# Designing a minibinder against a RelE/ParE family toxin

The target is a type II toxin-antitoxin system RelE/ParE family toxin.

Target sequence: MSPEHGARRSQVVMVEPALTQLAKFTASETHRLDRAIVAISVNPKIGTSVPDTLLRDYTDDVDGVRVIYYVTALGTITIVAYVEA

Starting binder: MEKEITLSQLKRVKKLIEEELEIINYVVGDFPTEPVNIVDVIFEGYAFSVVGSVNKKTGEVILKVLVLATDDPEEGEEETYELLMKLVDRVDN

Modelled complex:
Amino acid sequence: MSPEHGARRSQVVMVEPALTQLAKFTASETHRLDRAIVAISVNPKIGTSVPDTLLRDYTDDVDGVRVIYYVTALGTITIVAYVEA
Amino acid sequence: MEKEITLSQLKRVKKLIEEELEIINYVVGDFPTEPVNIVDVIFEGYAFSVVGSVNKKTGEVILKVLVLATDDPEEGEEETYELLMKLVDRVDN
């Protein structure tokens, strides 16, 4: 049985302040954020470590998107706390 | 599952999570608009996260969401409720 190795993406949960920030995004900004979220969900360690924290910073200069997030200890959940586009 | 949770029970559960449970990681995001507090916890075989905000004047952490990983949304809601009830039982006994 080969259970869904490709289905083992980290679940992404948006919390405040990211939720309030996202509510203010244009459709274009939301689309660019969605691409970043997918990239993080497939590879949660893609962002760089924020010094002195357990947060990670994923910045995509091409799409102009920045996501600050935390990957839980088991790696199964990614909590997005801050976004910019 | 239909169990009522009083405000008093909820406050004690919050305190239990913050002070007594096995905390794997404690994370603070100090953002200009709203600081975030994330606590990874293990309790009776559950691994979950509690996310809250911090009242900057009092230092009080207000719990906003409890996050438990699940592949099945219906089962996830049941598991989250069961976890909550176990936490309530823990503080009442």

All structures and binding effects here are computational predictions, not experimental measurements.

## Trial 1

Problem: Are E to N at position 34 and V to F at position 51 likely to make the starting binder stickier?

Solution: No, likely less sticky. Originally, the binder's loop residue E34 rests on target P17 near the similarly charged E16, while its strand residue V51 packs against target V15 and I79. The variant has no reliable pose. Phenylalanine may crowd that hydrophobic patch, but the edits cannot be separated. The starting binder remains the parent sequence, the best design so far.

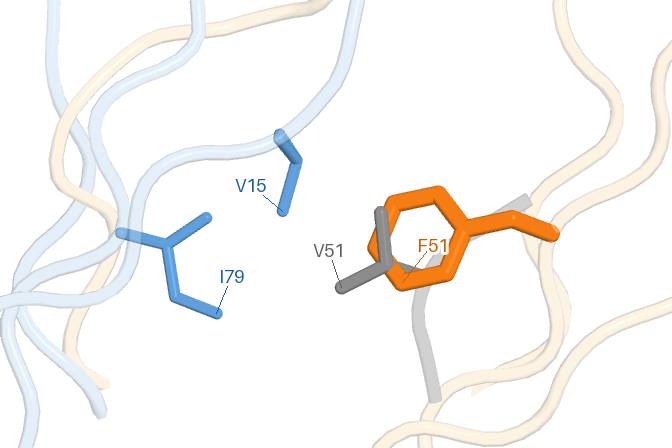
V to F at position 51 near target V15 and I79, overlaid on the parent's pose, with the old side chain gray, the new one orange and target residues blue. Here and below, any dashes link polar atoms that lie close in one sampled model; the description keeps to bonds found in a majority of the models.

## Trial 2

Problem: Do E to D at position 34, D to N at position 40 and V to L at position 67 compromise predicted binding?

Solution: Yes, predicted binding is compromised. The parent's strand residue D40 hydrogen-bonds to target Y70 and the A73 backbone and packs on Y70 and T72. Its V67 touches target V13 and I77. Asparagine might disturb those bonds, and D34 retains a negative charge, but without a dependable pose the cause is unclear. The edits are dropped.

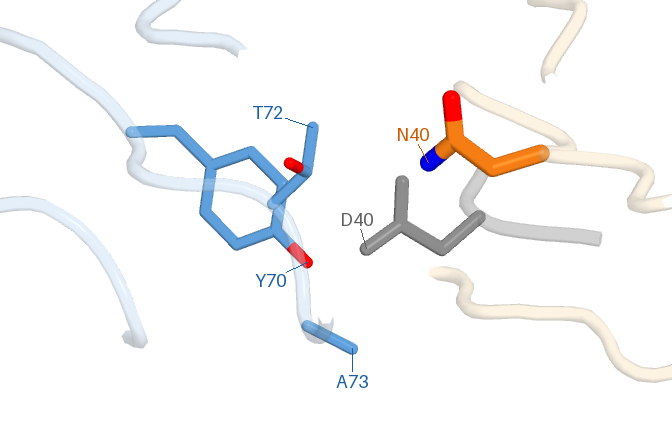
D to N at position 40, overlaid on the parent's pose, with target Y70, T72 and A73.

## Trial 3

Problem: If the parent sequence acquires I to D at position 24, N to F at position 25 and D to S at position 40, which way would binding move?

Solution: Downward, most likely. In the parent's second strand, I24 rests on target A73, while N25 touches target L54 and hydrogen-bonds to Y70. Phenylalanine cannot make that bond, and serine may be too short to replace D40. No trustworthy pose emerges, and nothing is kept.

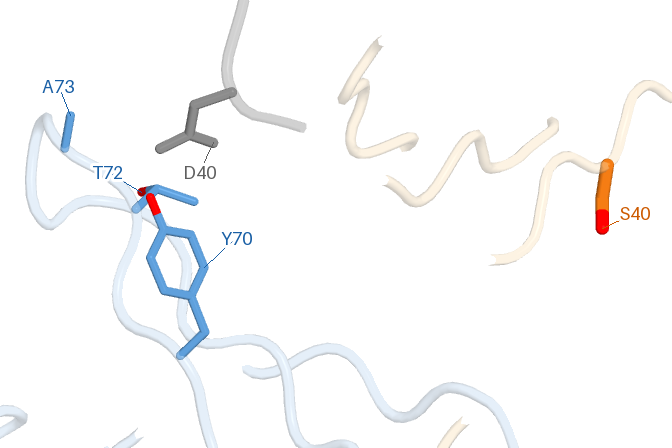
D to S at position 40, overlaid on the parent's pose, with target Y70, T72 and A73.

## Trial 4

Problem: What is the net effect on binding of E to W at position 34?

Solution: A large predicted gain. Binder W34 packs on both E16 and P17 of the target, probably helping by replacing a repulsive charge with a broad ring. Binder S53 gains a hydrogen bond to the target's E16 backbone. Binder D40 and L68 add packing on target A73 and L74, respectively, while binder A47 leaves L74. This becomes the parent sequence.

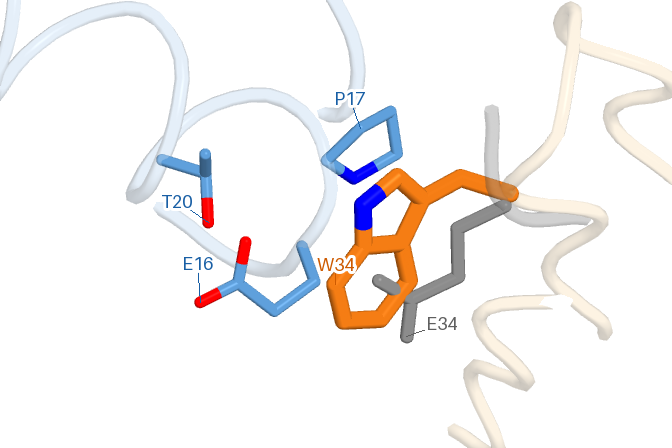
E to W at position 34, with target E16, P17 and T20.

## Trial 5

Problem: In what direction, if any, would E to R at position 60 and T to E at position 80 move binding?

Solution: Upward, by prediction. Neither binder position, in the fifth strand and second helix respectively, steadily touches the target before or after. Binder A47 regains target L74 and binder D40 loses target T72, which hardly explains the gain. Both edits carry forward.

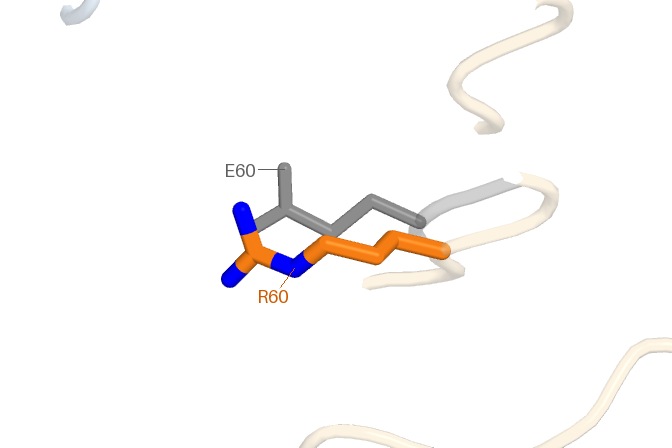
E to R at position 60, with no target residue close enough to draw.

## Trial 6

Problem: Are W to N at position 34, V to W at position 51 and S to H at position 53 likely to make the binder stickier?

Solution: No, likely far less sticky. The binder adopts a different pose. Its N34 and H53 make no lasting contact, giving up the hold on target E16 and P17, and its W51 meets target L54 instead of V15. Losing one ring while enlarging two strand residues plausibly spoils the fit. The parent sequence stands.

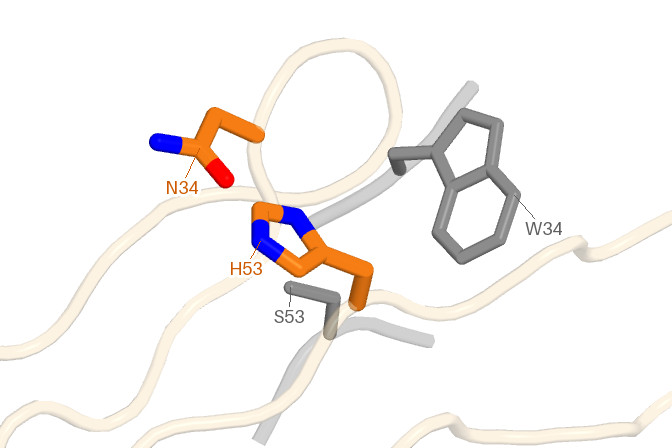
W to N at position 34 and S to H at position 53, with the old binder overlaid on the new pose and no target residue close enough to draw.

## Trial 7

Problem: Do K to S at position 3 and V to P at position 67 compromise predicted binding?

Solution: Yes, the prediction weakens. Binder position 3, in the first strand, stays off the target, and position 67 only grazes target I77 either way. Binder P73 gains target Q11, while binder A47 loses target L74. Proline lacks a backbone NH and may disrupt the fifth strand. The pair is discarded.

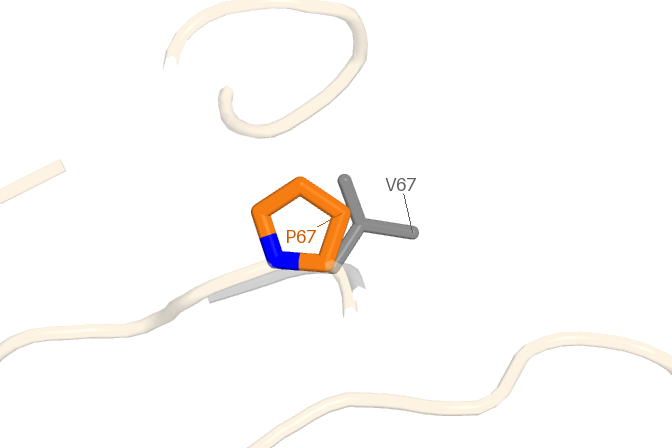
V to P at position 67, with no target residue close enough to draw.

## Trial 8

Problem: If the parent sequence acquires K to F at position 86, which way would binding move?

Solution: Sharply downward, most likely. Binder K86, in the second helix, has no stable target contact, yet the variant lacks a credible pose. Contacts do not explain this, though an aromatic ring might disturb the binder's fold. K86 stays.

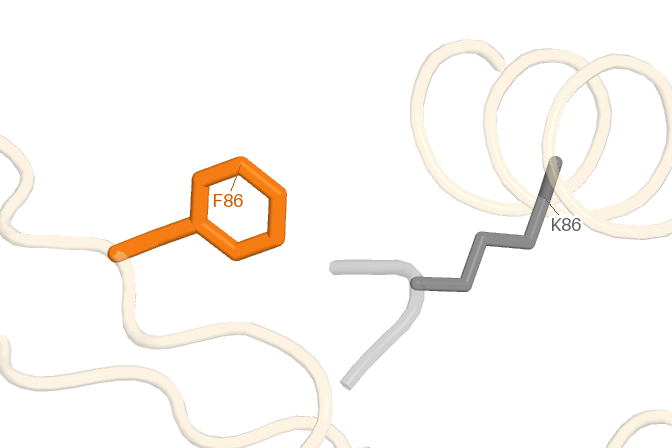
K to F at position 86, overlaid on the parent's pose, with no target residue close enough to draw.

## Trial 9

Problem: What is the net effect of P to A at position 35 and V to I at position 67?

Solution: Essentially none on predicted binding. The binder's loop position 35 stays clear of the target, and I67, strand-friendly like valine, still just brushes target I77. Binder P32 gains target Y82 while binder A47 loses target L74. Neither edit is kept.

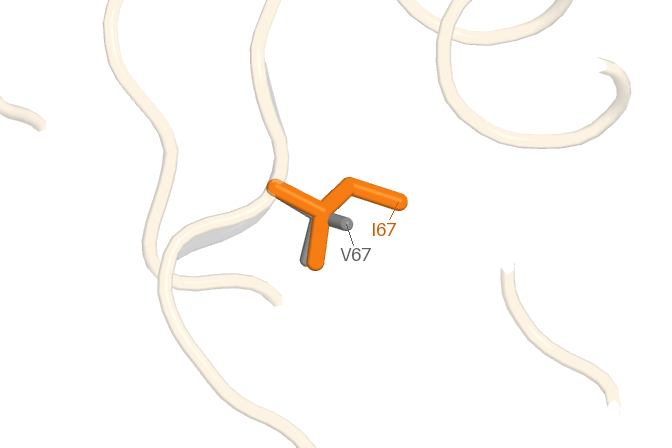
V to I at position 67, with no target residue close enough to draw.

## Trial 10

Problem: In what direction, if any, would W to Y at position 34, D to L at position 40 and L to V at position 66 move binding?

Solution: Steeply downward, by prediction, with no reliable pose. Leucine cannot reproduce binder D40's hydrogen bonds. Valine shortens the binder's strand residue L66, which packs on target V13, I77 and I79, and tyrosine offers a smaller ring to target E16 and P17. Any of these could contribute, and all are dropped.

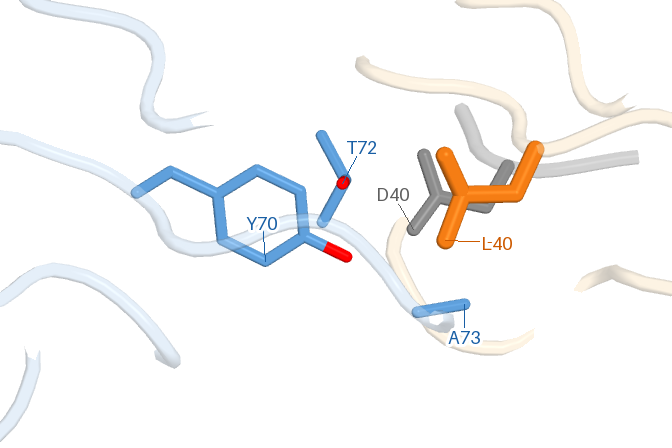
D to L at position 40, overlaid on the parent's pose, with target Y70, T72 and A73.

## Trial 11

Problem: Are K to E at position 11 and S to T at position 49 likely to make the binder stickier?

Solution: No, likely unchanged. Binder position 11, in the first helix, stays off the target. In the fourth strand, threonine's extra methyl turns a faint touch on target T72 and I79 into packing, but binder L66 loses I79, perhaps offsetting it. The parent sequence is retained.

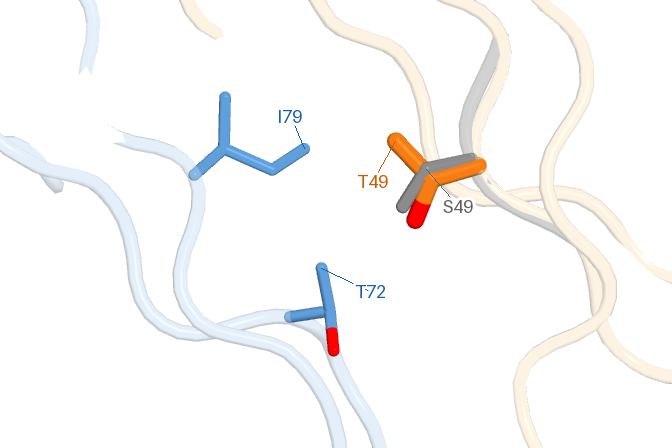
S to T at position 49, with target T72 and I79.

## Trial 12

Problem: Do S to K at position 8 and I to P at position 24 compromise predicted binding?

Solution: Yes, the predicted loss is severe. The binder's helical position 8 contacts the target in neither form. Its P24 gives up isoleucine's packing on target A73, and its L68 loses target L74. Proline may distort the strand facing this target loop, though it is not tested alone. Both edits are dropped.

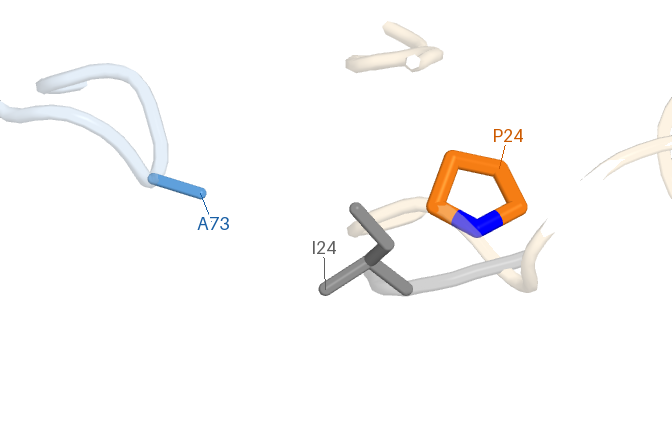
I to P at position 24, with target A73.

## Trial 13

Problem: If the parent sequence acquires K to S at position 3, K to L at position 14 and D to N at position 89, which way would binding move?

Solution: Upward, most likely. These binder positions, in the first strand and the two helices, have no persistent target contacts before or after, so contacts leave the gain unexplained. All three carry forward. The presence of S3 here suggests that proline was the liability in trial 7.

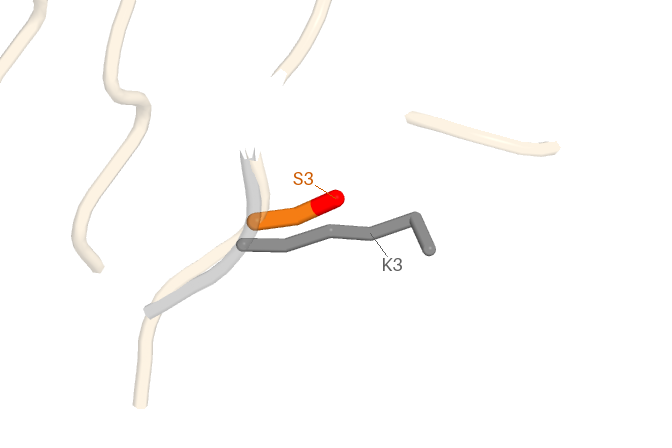
K to S at position 3, with no target residue close enough to draw.

## Trial 14

Problem: What is the net effect of L to I at position 66?

Solution: No appreciable effect on predicted binding. Binder I66 preserves leucine's packing on target V13 and I79 and adds I77. This hydrophobic patch seems to accept either isomer. L66 stays.

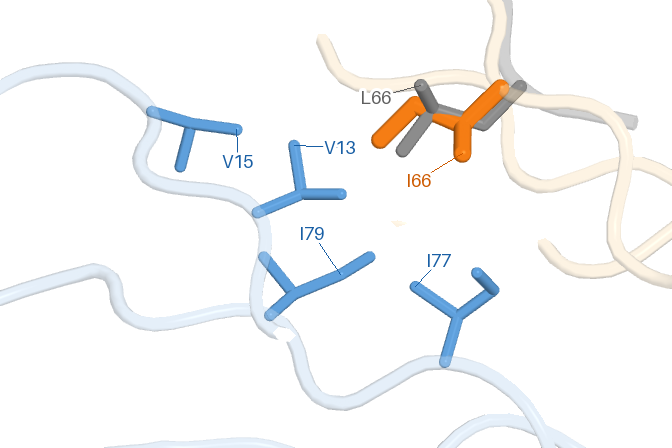
L to I at position 66, with target V13, V15, I77 and I79.

## Trial 15

Problem: In what direction, if any, would N to Y at position 25 move binding?

Solution: Far downward, by prediction. Binder Y25 still touches target L54 and adds packing on Y70 and A73, but loses asparagine's hydrogen bond to Y70. Binder A47 also leaves target L74. A compact polar group apparently suits this site better than a ring, consistent with trial 3. N25 stays.

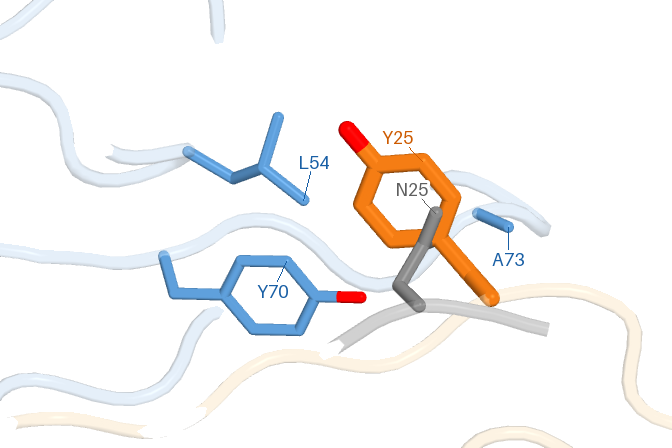
N to Y at position 25, with target L54, Y70 and A73.

## Trial 16

Problem: Are F to Y at position 31 and I to V at position 38 likely to make the binder stickier?

Solution: No, likely much less sticky. The parent's loop residue F31 nestles among target P17, I68, A81 and Y82. Y31 keeps only I68, adding target V50 and a hydrogen bond to R66. The binder's strand residue V38 retains target Y70 and I79.

Elsewhere, binder W34 loses its packing on target E16, S53 its bond to that residue's backbone, and A47 its contact with target L74. Binder K57 also approaches the similarly charged target K24. The added hydroxyl may pull the ring out of its pocket, though V38 could contribute. Neither edit is kept.

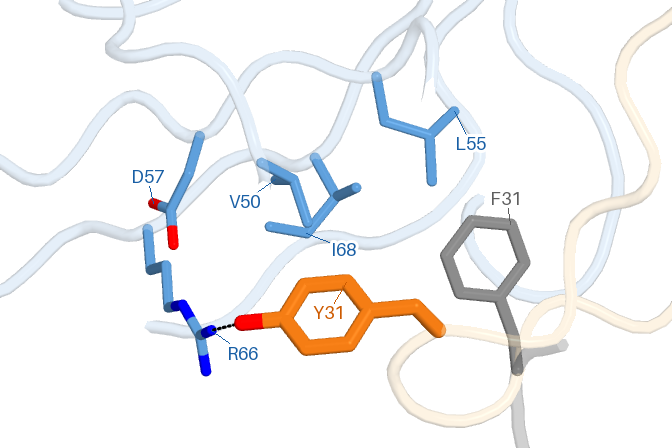
F to Y at position 31, with the old binder overlaid on the new pose and target V50, L55, D57, R66 and I68 drawn.

## Trial 17

Problem: Do D to E at position 40 and L to F at position 68 compromise predicted binding?

Solution: Yes, predicted binding falls heavily. Binder E40 keeps both hydrogen bonds but trades packing on target Y70 for T72. The binder's loop residue F68 retains target T72, L74 and I77 but loses the backbone hydrogen bond to T76.

Binder I24 and A47 lose target A73 and L74, while binder I62 and K64 gain packing on target E16 and a bond to the M14 backbone, respectively. The larger side chains may shift the binder along the target. Both edits are dropped.

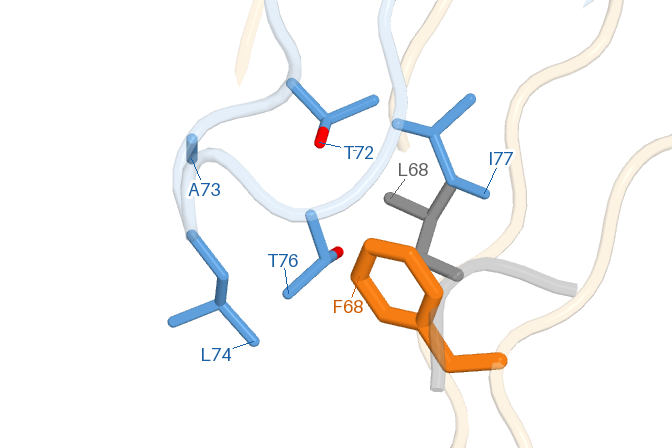
L to F at position 68, with target T72, A73, L74, T76 and I77.

## The final design

The best design combines the edits from trials 4, 5 and 13. It is predicted to bind far better than the start, with a confidently modelled interface.

Final sequence: MESEITLSQLKRVLKLIEEELEIINYVVGDFPTWPVNIVDVIFEGYAFSVVGSVNKKTGRVILKVLVLATDDPEEGEEEEYELLMKLVNRVDN

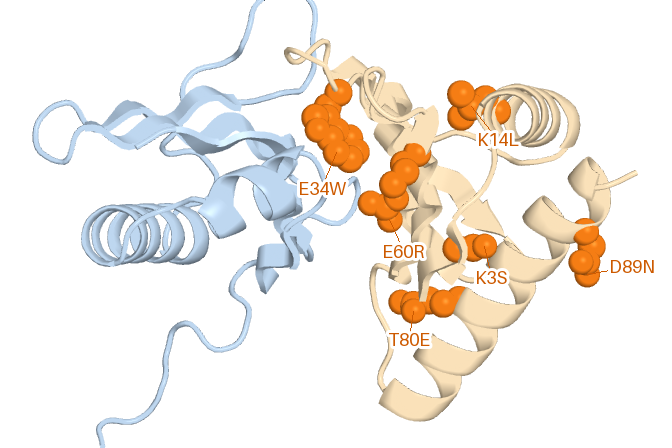
The final complex, with the target pale blue, the binder pale orange and side chains that differ from the start as orange spheres.

## What this target wants

The predictions favor a hydrophobic binder face with a few precisely placed polar groups. Aromatic rings suit the binder's loop: W34 against target E16 and P17, the only gain traced to a single edit, and F31 in the pocket beside target Y82.

Aliphatic residues cover the rest. Binder V27 and I38 meet target Y70 and its surroundings, V51 meets V15, and leucine or isoleucine at 66 meets V13 and I79. Binder I24, A47 and L68 line the target loop around A73 and L74.

Short polar side chains supply hydrogen bonds: binder N25 and D40 to target Y70, D40 to the A73 backbone, and S53 to the E16 backbone. Every replacement of these three fares worse in prediction, although only N25 is changed alone.

The predictions disfavor negative charge near target E16, a ring at binder position 25 or 86 and, less certainly, proline in the strands or extra bulk at 31, 40, 51 and 68. More contacts do not guarantee better predicted binding, and positions away from the interface can move it either way.